The target is hydrogenase maturation factor HypA from Cohaesibacter.

Target sequence: MHELSLCQSLIQLTERIANSYNASKVIGVTVEMGTAVAIEEDTFRFCFDAVANDTIADGSKLTIEWIRLKLQCQLCGNSYHPTSPVIPEPCPQCGSFDTKCLSGREFTVKHIEVEEKAKEIELH

Starting antibody Fv, numbered sequentially along its heavy (H:) and light (L:) chains: VH: QVQLQQSGAELARPGASVKLSCKATGYTFTDYVMQWVKQRPGQGMEWIGAILPSYGVGRYTQKFKGKATLTADKSSSTAFMQLRSLASEDSAVYYCAREHLSDHLGDADYWGQGTTLTVSS VL: QAVVTQESALTTSPGETVTLTCRSSTGAGTDGGFFNWVQEKPDHLFTGLIGGTTNRLPGVPARFSGSLIGDKAALTITGAQTEDEAIYFCALATRANVVFGGGTKLTVL

The two are predicted to dock like this:
């Protein structure tokens, strides 16, 4: 249910944002998605369309901007992109597993496009 | 071999409800979307909606919201469509069709044989 | 809602190339939609042919191809066979909806 729960949260947030701008319809939603969120994209997109059905966001275009998982080794300071978001890997420089996540866990609405205002709404 | 076997013909009275079934064999039921289509003579083909059986989540056209309810039973690999508040315009042949999970709808490759519903008034 | 228009009937002969067309009232598929093609043979035997406007679905014979020519989708049968006599439906598919055309009855004589 991971993808469905994320889509429900996304649509609820999108509705709140659109209503705050008194929009009649959402035609596009752009999200920033970290690779470590580990969703199956086609499943997520179907769930988005299904959850958006009968809401202000019905039929809206979903755009996903992927953000790569990036770790920083706490022993040697090296920053790197792991080959897998789910399988632990040692630091390629020193072999330590003591790491800090710098990016790749994002799940945020970057902006939405609406009717009536005909403008993108930035949310950063 | 992929096969979609739909339930037999239905005869109903106005105001009743009916539940149509579509049993899938020859593939992993939960890996594909199941969509439903209505065909009336002289009225053409209408897309009703689709269900993702793995999550039991469905999507409908505006015309069929409140009229149709899509469900799936993973243990029997069977998709269902319930039609409520039947009227003469609901008399039609109804099809289930399998679609690979993708970015857009309508890429159905295998279709059921259809179920004829007659609503007599 | 979009209206999808197809020829009502076409006639061809075995071995000939025939092209069926499909047009949306909202214009070409540049509005985020795709055209799909489905074949109906007698006794309600439906088979998907083309998805995503140009993509032949698995198991579909190579003589079937889909294209977009201007504001129209086209289904081309190169070297038609007698078994290709059928009704061909076009559908405009978006993320929100699928809208079918009225179907083209193809006769192969």
């Amino acid at each position: 249910m991971h993808e469905l729960s994320l889509c429900q949260s996304l649509i609820q947030l999108t509705e709140r944002i659109a209503n705050s701008y008194n929009a009649s319809k959402v035609i596009g939603v752009t999200v920033e998605m970290g690779t470590a969120v580990a969703i199956e994209e086609d499943t997520f997109r179907f769930c988005f369309d299904a959850v958006a059905n009968d809401t202000i966001a019905d039929g809206s275009k979903l755009t996903i901007e992927w953000i790569r998982l990036k770790l920083q080794c706490q022993l040697c300071g090296n920053s790197y992109h792991p080959t897998s978001p789910v399988i632990p890997e040692p630091c390629p420089q020193c072999g330590s597993f003591d790491t800090k996540c710098l990016s790749g866990r994002e799940f945020t609405v970057k902006h939405i496009e609406v009717e009536e205002k005909a403008k993108e709404i930035e949310l950063h | 071999q992929v096969q979609l076997q739909q339930s037999g013909a239905e005869l109903a009275r106005p105001g009743a409800s009916v539940k149509l079934s579509c049993k899938a064999t020859g593939y992993t039921f939960t890996d594909y979307v199941m969509q439903w289509v209505k065909q009336r003579p002289g009225q053409g083909m209408e897309w009703i909606g689709a269900i993702l059986p793995s999550y039991g989540v469905g999507r409908y056209t505006q015309k069929f919201k409140g009229k149709a309810t899509l469900t799936a039973d993973k243990s029997s690999s069977t998709a269902f469509m319930q039609l409520r508040s039947l009227a003469s315009e609901d008399s039609a042949v109804y099809y289930c069709a399998r679609e690979h999970l993708s970015d857009h709808l309508g890429d159905a490759d295998y279709w059921g044989q259809g179920t004829t519903l007659t609503v007599s008034s | 809602q979009a209206v999808v228009t197809q020829e009502s009937a076409l006639t061809t002969s075995p071995g000939e190339t025939v092209t069926l067309t499909c047009r949306s009232s909202t214009g070409a598929g540049t509005d985020g939609g795709f055209f799909n093609w489905v074949q109906e043979k007698p006794d309600h035997l439906f088979t998907g042919l083309i998805g995503g406007t140009t993509n032949r679905l698995p198991g579909v014979p190579a003589r079937f191809s889909g294209s977009l020519i201007g504001d129209k989708a086209a289904l081309t049968i190169t070297g038609a066979q007698t078994e290709d006599e059928a009704i061909y439906f076009c559908a405009l598919a978006t993320r929100a909806n699928v809208v079918f055309g009225g179907g083209t009855k193809l006769t192969v004589l």

Every structure and every effect on binding described here comes from computation, not experiment.

The first candidate is H:D103G. In CDR-H3, H:Asp103 has no steady contact with the target. The binder bearing this mutation is predicted to perform like the starting design, which remains the incumbent, the best design so far. The glycine also makes no steady contact, which may explain the indifference, although H:Arg59 gains a salt bridge to the target's Asp49 and L:Arg95 comes to rest against its Lys61.

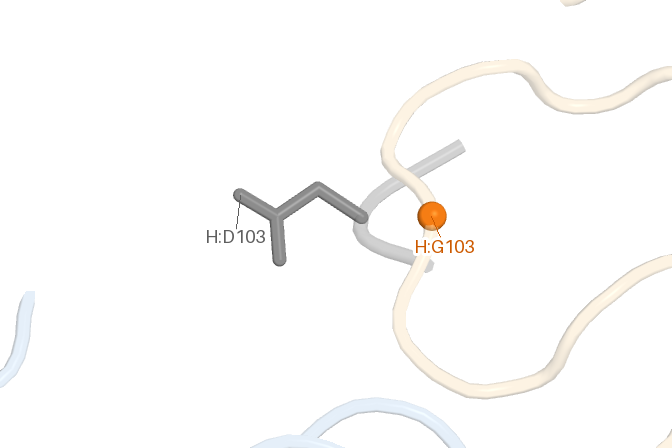
H:D103G, with the old side chain in gray and the new residue in orange; target residues, blue in the close-ups, are too distant to appear here. Here and below, any dashes link polar atoms that lie close in one sampled model; the text counts only contacts that most of the models share.

Next comes H:Y55L/L:R95V. In CDR-H2, H:Tyr55 lies against the target's Met1 and Thr43 and hydrogen-bonds to Glu3. In CDR-L3, L:Arg95 forms a salt bridge with Asp49 and hydrogen-bonds to the backbone of Arg45, despite their like charges. In the model, the pair renders the binder less sticky toward the target, and the incumbent stays. No reliable pose emerges. Neither new side chain can form hydrogen bonds or salt bridges, a plausible cost, but we cannot divide the blame between them.

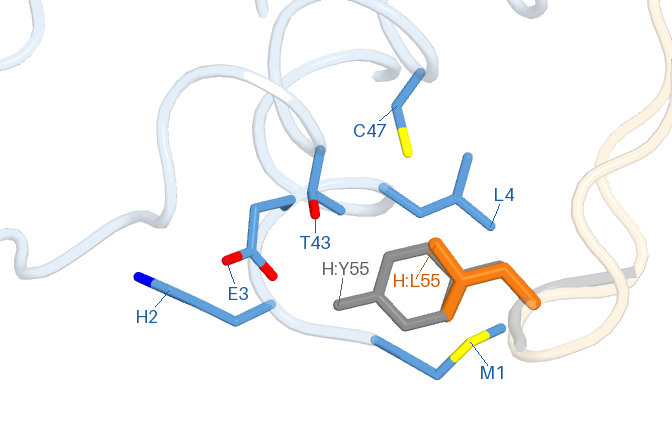
H:Y55L overlaid on the incumbent's pose, near target residues including Met1, Glu3 and Thr43.

In H:L52V/H:D103E, one mutation shortens H:Leu52, a CDR-H2 residue resting on the target's Phe46, and the other lengthens the noncontacting H:Asp103. Should both be made, recognition of the target is expected to deteriorate, so neither is kept. The complex cannot be modelled with confidence. Valine may fall short of the phenylalanine ring, though the glutamate could also be responsible.

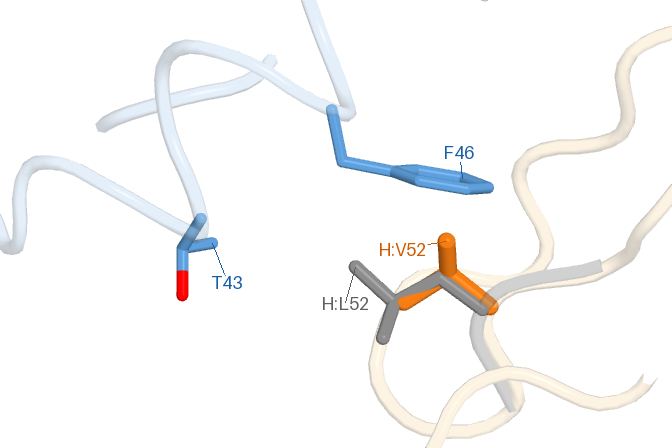
H:L52V overlaid on the incumbent's pose, beside the target's Thr43 and Phe46.

L:R95G removes the side chain that reaches the target's Asp49 and the backbone of Arg45. This candidate is predicted to underperform the incumbent and is set aside. There is no dependable pose to inspect, but this time the mutation stands alone. We can infer that the arginine's favorable contacts are worth more than any repulsion from Arg45.

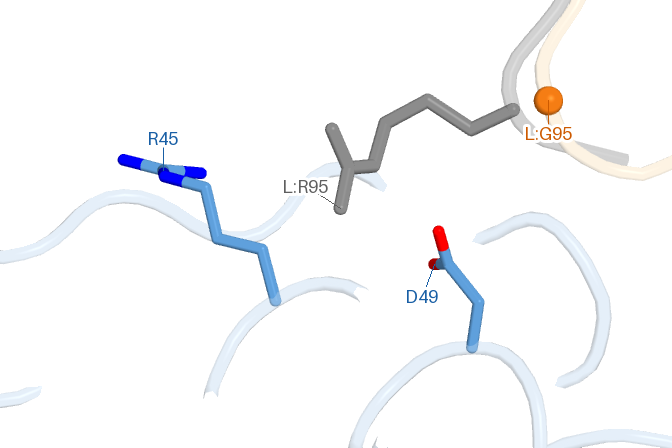
L:R95G overlaid on the incumbent's pose, with the target's Arg45 and Asp49.

H:L52F puts an aromatic ring where leucine meets the target's Phe46. By computation, it makes the binder less sticky, and the leucine stays. Its placement on the target is uncertain. Two aromatic rings can pack well, but only with suitable room and orientation, so this position probably selects for shape as well as hydrophobicity.

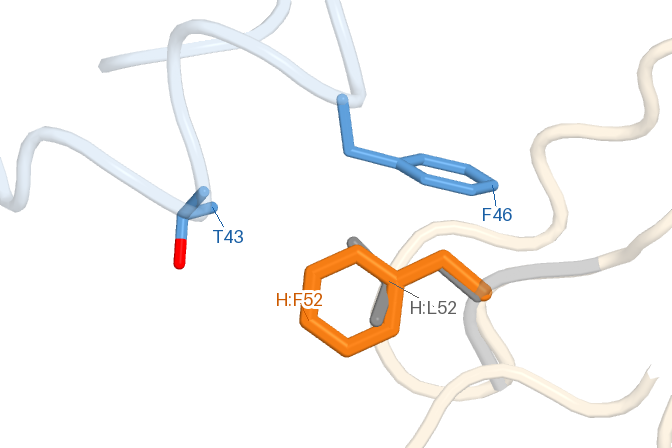
H:L52F overlaid on the incumbent's pose, next to the target's Thr43 and Phe46.

H:G58F adds a large side chain in CDR-H2, where H:Gly58 only grazes the target's Ala50. If it is made, predicted recognition worsens, so the incumbent holds. No convincing pose is found. There may be too little room beside the target helix, or the loop may need a backbone conformation that glycine adopts more easily.

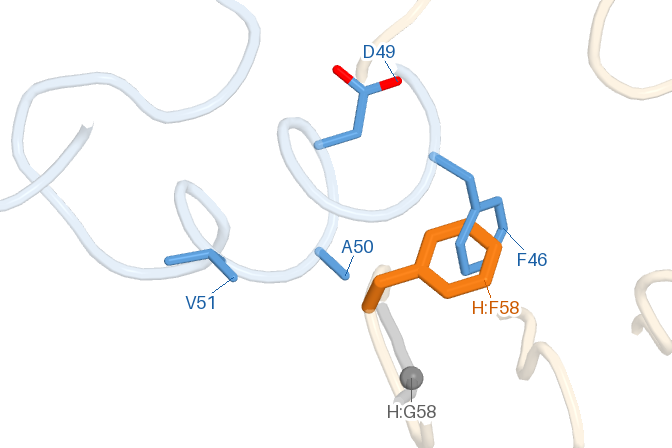
H:G58F overlaid on the incumbent's pose, near the target's Phe46, Asp49, Ala50 and Val51.

L:A96S adds a hydroxyl to L:Ala96, a CDR-L3 residue that brushes the target's Gly59. The resulting binder is predicted to match the incumbent and is not adopted. Serine touches Gly59 just as lightly, while H:Arg59 loses its packing against Asn53. The hydroxyl apparently finds no useful partner.

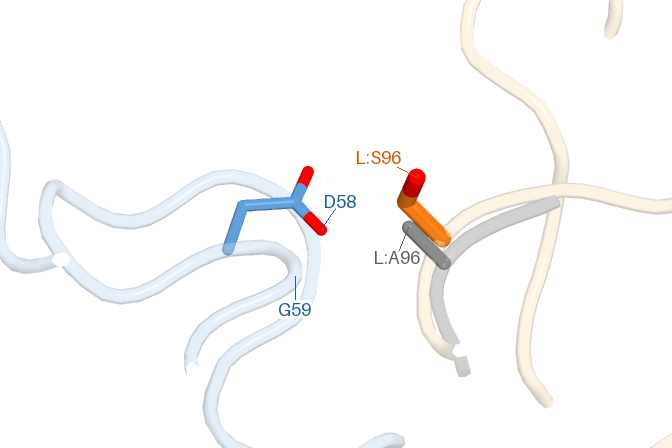
L:A96S beside the target's Asp58 and Gly59.

H:S102K lengthens a CDR-H3 residue that scarcely reaches the target's Asp42. In the model, it renders the binder stickier, and this candidate becomes the incumbent. The lysine now packs against Asp42. Greater reach and a positive charge near an acidic residue are both plausible benefits, although no salt bridge appears.

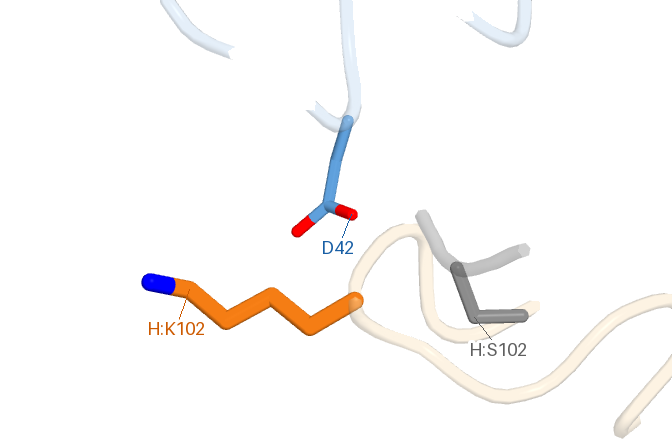
H:S102K with the target's Asp42.

H:R59T shortens a CDR-H2 side chain that, in the new incumbent, lies across the target's Asp49, Ala50 and Asn53. With this mutation, recognition is expected to deteriorate sharply, and the arginine is retained. The candidate has no trustworthy pose. Threonine is probably too short to cover those residues, and it offers no positive charge to an acidic surface.

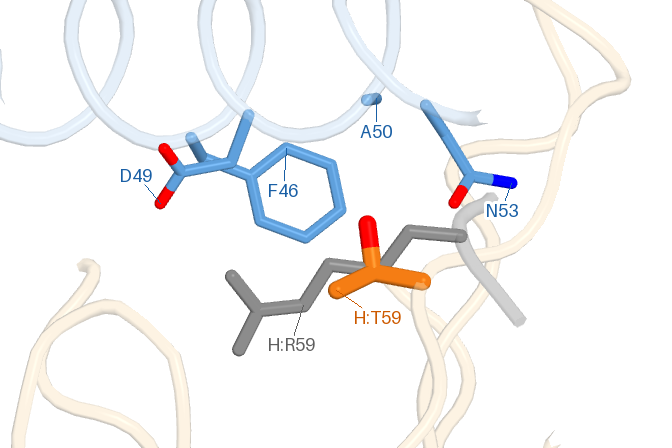
H:R59T with the target's Phe46, Asp49, Ala50 and Asn53.

H:L52A/H:Y55I alters two CDR-H2 contacts. H:Leu52 rests on the target's Phe46, while H:Tyr55 now hydrogen-bonds to Glu3 and packs against it, Leu4, Thr43 and Cys47. The binder bearing both mutations is predicted to fall far below the incumbent and is dropped. Its binding geometry is unresolved. Alanine would cover less of Phe46 and isoleucine cannot bond to Glu3, so either or both could account for the loss.

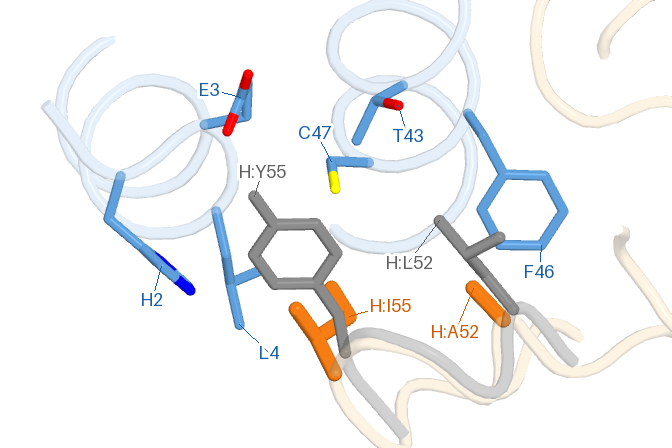
H:L52A/H:Y55I overlaid on the incumbent's pose, with target residues including Glu3, Thr43, Phe46 and Cys47.

H:Y55H/H:D103G replaces the same tyrosine, the partner of the target's Glu3, along with H:Asp103, which in this incumbent sits near the like charge of Asp42. The pair makes the modelled binder stickier, and both mutations are carried forward. Histidine keeps the hydrogen bond to Glu3 and packs against Met1, Thr43 and Cys47, while H:Val57 gains contact with Leu4. The glycine has no steady contact.

Unlike leucine or isoleucine, histidine preserves a ring that can donate a hydrogen bond, and losing the aspartate may relieve repulsion. H:D103G alone was neutral, but that was before H:Lys102 was present, so we cannot give histidine sole credit.

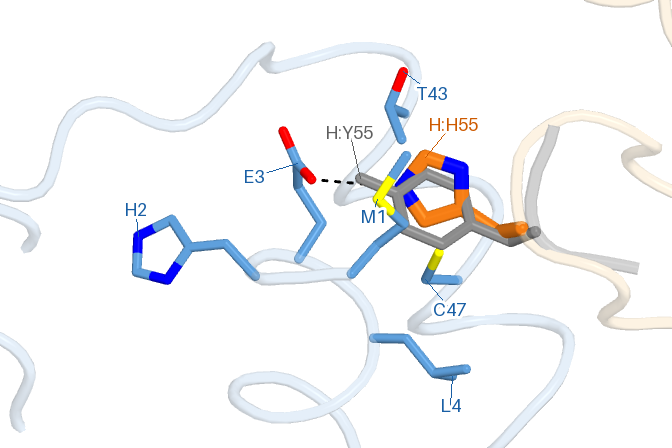
H:Y55H among target residues including Met1, Glu3, Thr43 and Cys47.

L:A96V enlarges the alanine that lightly touches the target's Gly59. Should it be made, recognition is predicted to improve, and it joins the incumbent. Valine packs against both Asp49 and Gly59. H:Arg59 gives up contact with Phe46 but gains a salt bridge to Asp58 and a hydrogen bond to the Asp49 backbone, and H:Lys65 shifts from Asn53 to Asp54. Since serine made no difference, the likely benefit is extra nonpolar bulk filling a gap.

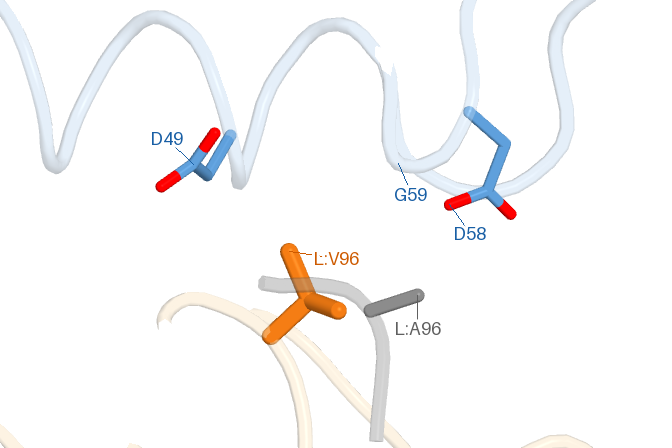
L:A96V with the target's Asp49, Asp58 and Gly59.

H:V33L extends a CDR-H1 side chain that sits against the target's Phe46. This binder is predicted to underperform the incumbent by a wide margin, so valine stays. No pose can be assigned with confidence. As with H:L52F, a larger hydrophobic residue may crowd a ring that is already closely fitted.

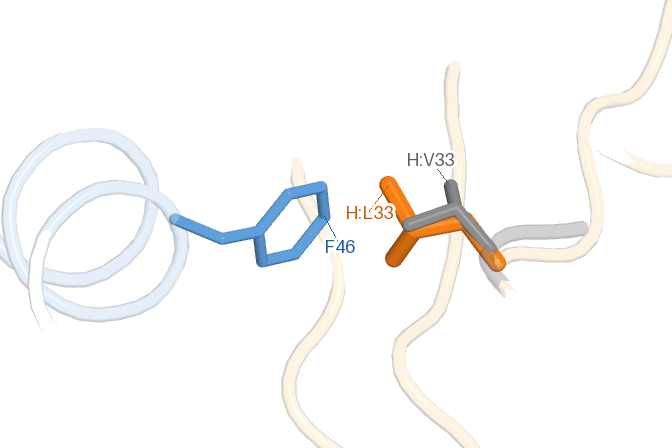
H:V33L overlaid on the incumbent's pose, against the target's Phe46.

L:R95N replaces an arginine that now forms a salt bridge with the target's Asp49 and hydrogen-bonds to the backbones of Gly59 and Ser60. In the calculation, it leaves the binder far less sticky and is rejected. The model settles on no clear pose. Asparagine can form hydrogen bonds but, like glycine and valine, lacks arginine's length and charge, which suggests that polarity alone is insufficient.

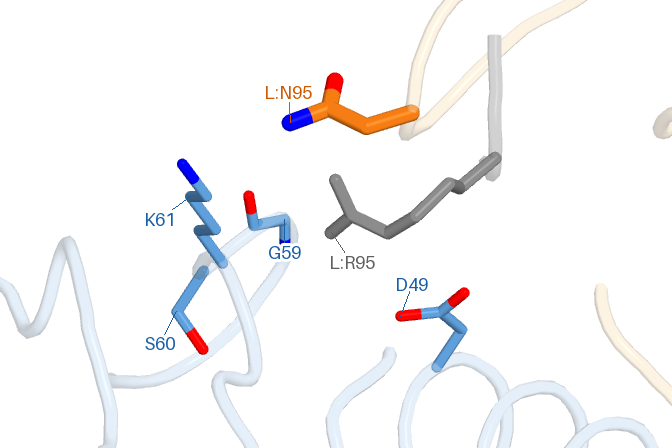
L:R95N overlaid on the incumbent's pose, with the target's Asp49, Gly59, Ser60 and Lys61.

H:H100L changes a CDR-H3 residue with no steady target contact. With this mutation, recognition is expected to improve, and the candidate becomes the incumbent. Leucine makes no steady contact either, but the backbone of H:Gly103 gains a hydrogen bond to the target's Asp42 and H:His104 gains one to Asp49, while H:Leu101 loses contact with Thr43. The effect seems indirect, perhaps through a change in the loop's shape.

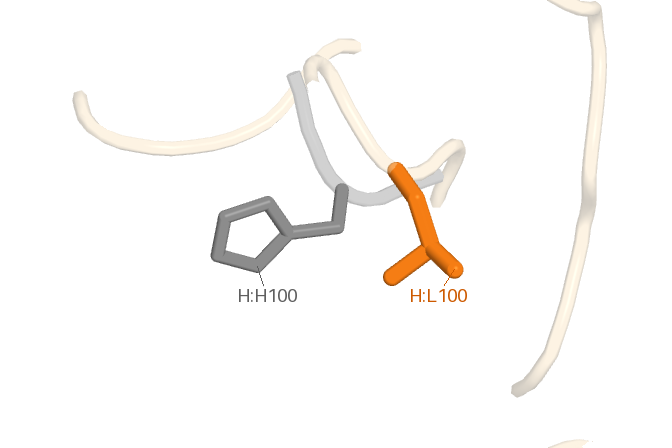
H:H100L, with no target residue near enough to be drawn.

The best design overall carries H:Y55H/H:H100L/H:S102K/H:D103G/L:A96V. It is predicted to bind far better than the starting design, with moderate confidence in the modelled interface.

Final sequence: VH: QVQLQQSGAELARPGASVKLSCKATGYTFTDYVMQWVKQRPGQGMEWIGAILPSHGVGRYTQKFKGKATLTADKSSSTAFMQLRSLASEDSAVYYCARELLKGHLGDADYWGQGTTLTVSS VL: QAVVTQESALTTSPGETVTLTCRSSTGAGTDGGFFNWVQEKPDHLFTGLIGGTTNRLPGVPARFSGSLIGDKAALTITGAQTEDEAIYFCALATRVNVVFGGGTKLTVL

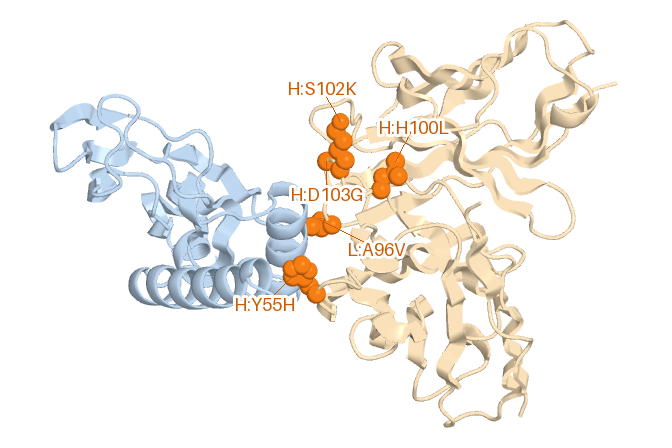
The final complex, with the target in pale blue, the binder in pale orange and the mutated side chains as orange spheres.

The predictions favor a close nonpolar fit around the target's helical Phe46, supplied by H:Val33, H:Ala50, H:Leu52 and H:Val57, with H:His104 alongside. Valine suits H:33 and leucine suits H:52. Toward the target's N-terminus, they favor a ring at H:55 that can hydrogen-bond to Glu3.

The target's acidic patch appears to want long, positive side chains. L:Arg95 pairs with Asp49, and H:Arg59 and the framework residue H:Lys65 pair with Asp58, while valine at L:96 adds packing beside Asp49. Near Asp42, the predictions favor a CDR-H3 with leucine at H:100, lysine at H:102 and glycine at H:103, though the lysine's direct contact is not evident in the final model.

The changes to avoid, on these predictions, are shortening or neutralizing either arginine and adding bulk at H:33, H:52 or H:58. Smaller residues at H:52 and aliphatic ones at H:55 also look unfavorable, although those appeared only alongside other mutations.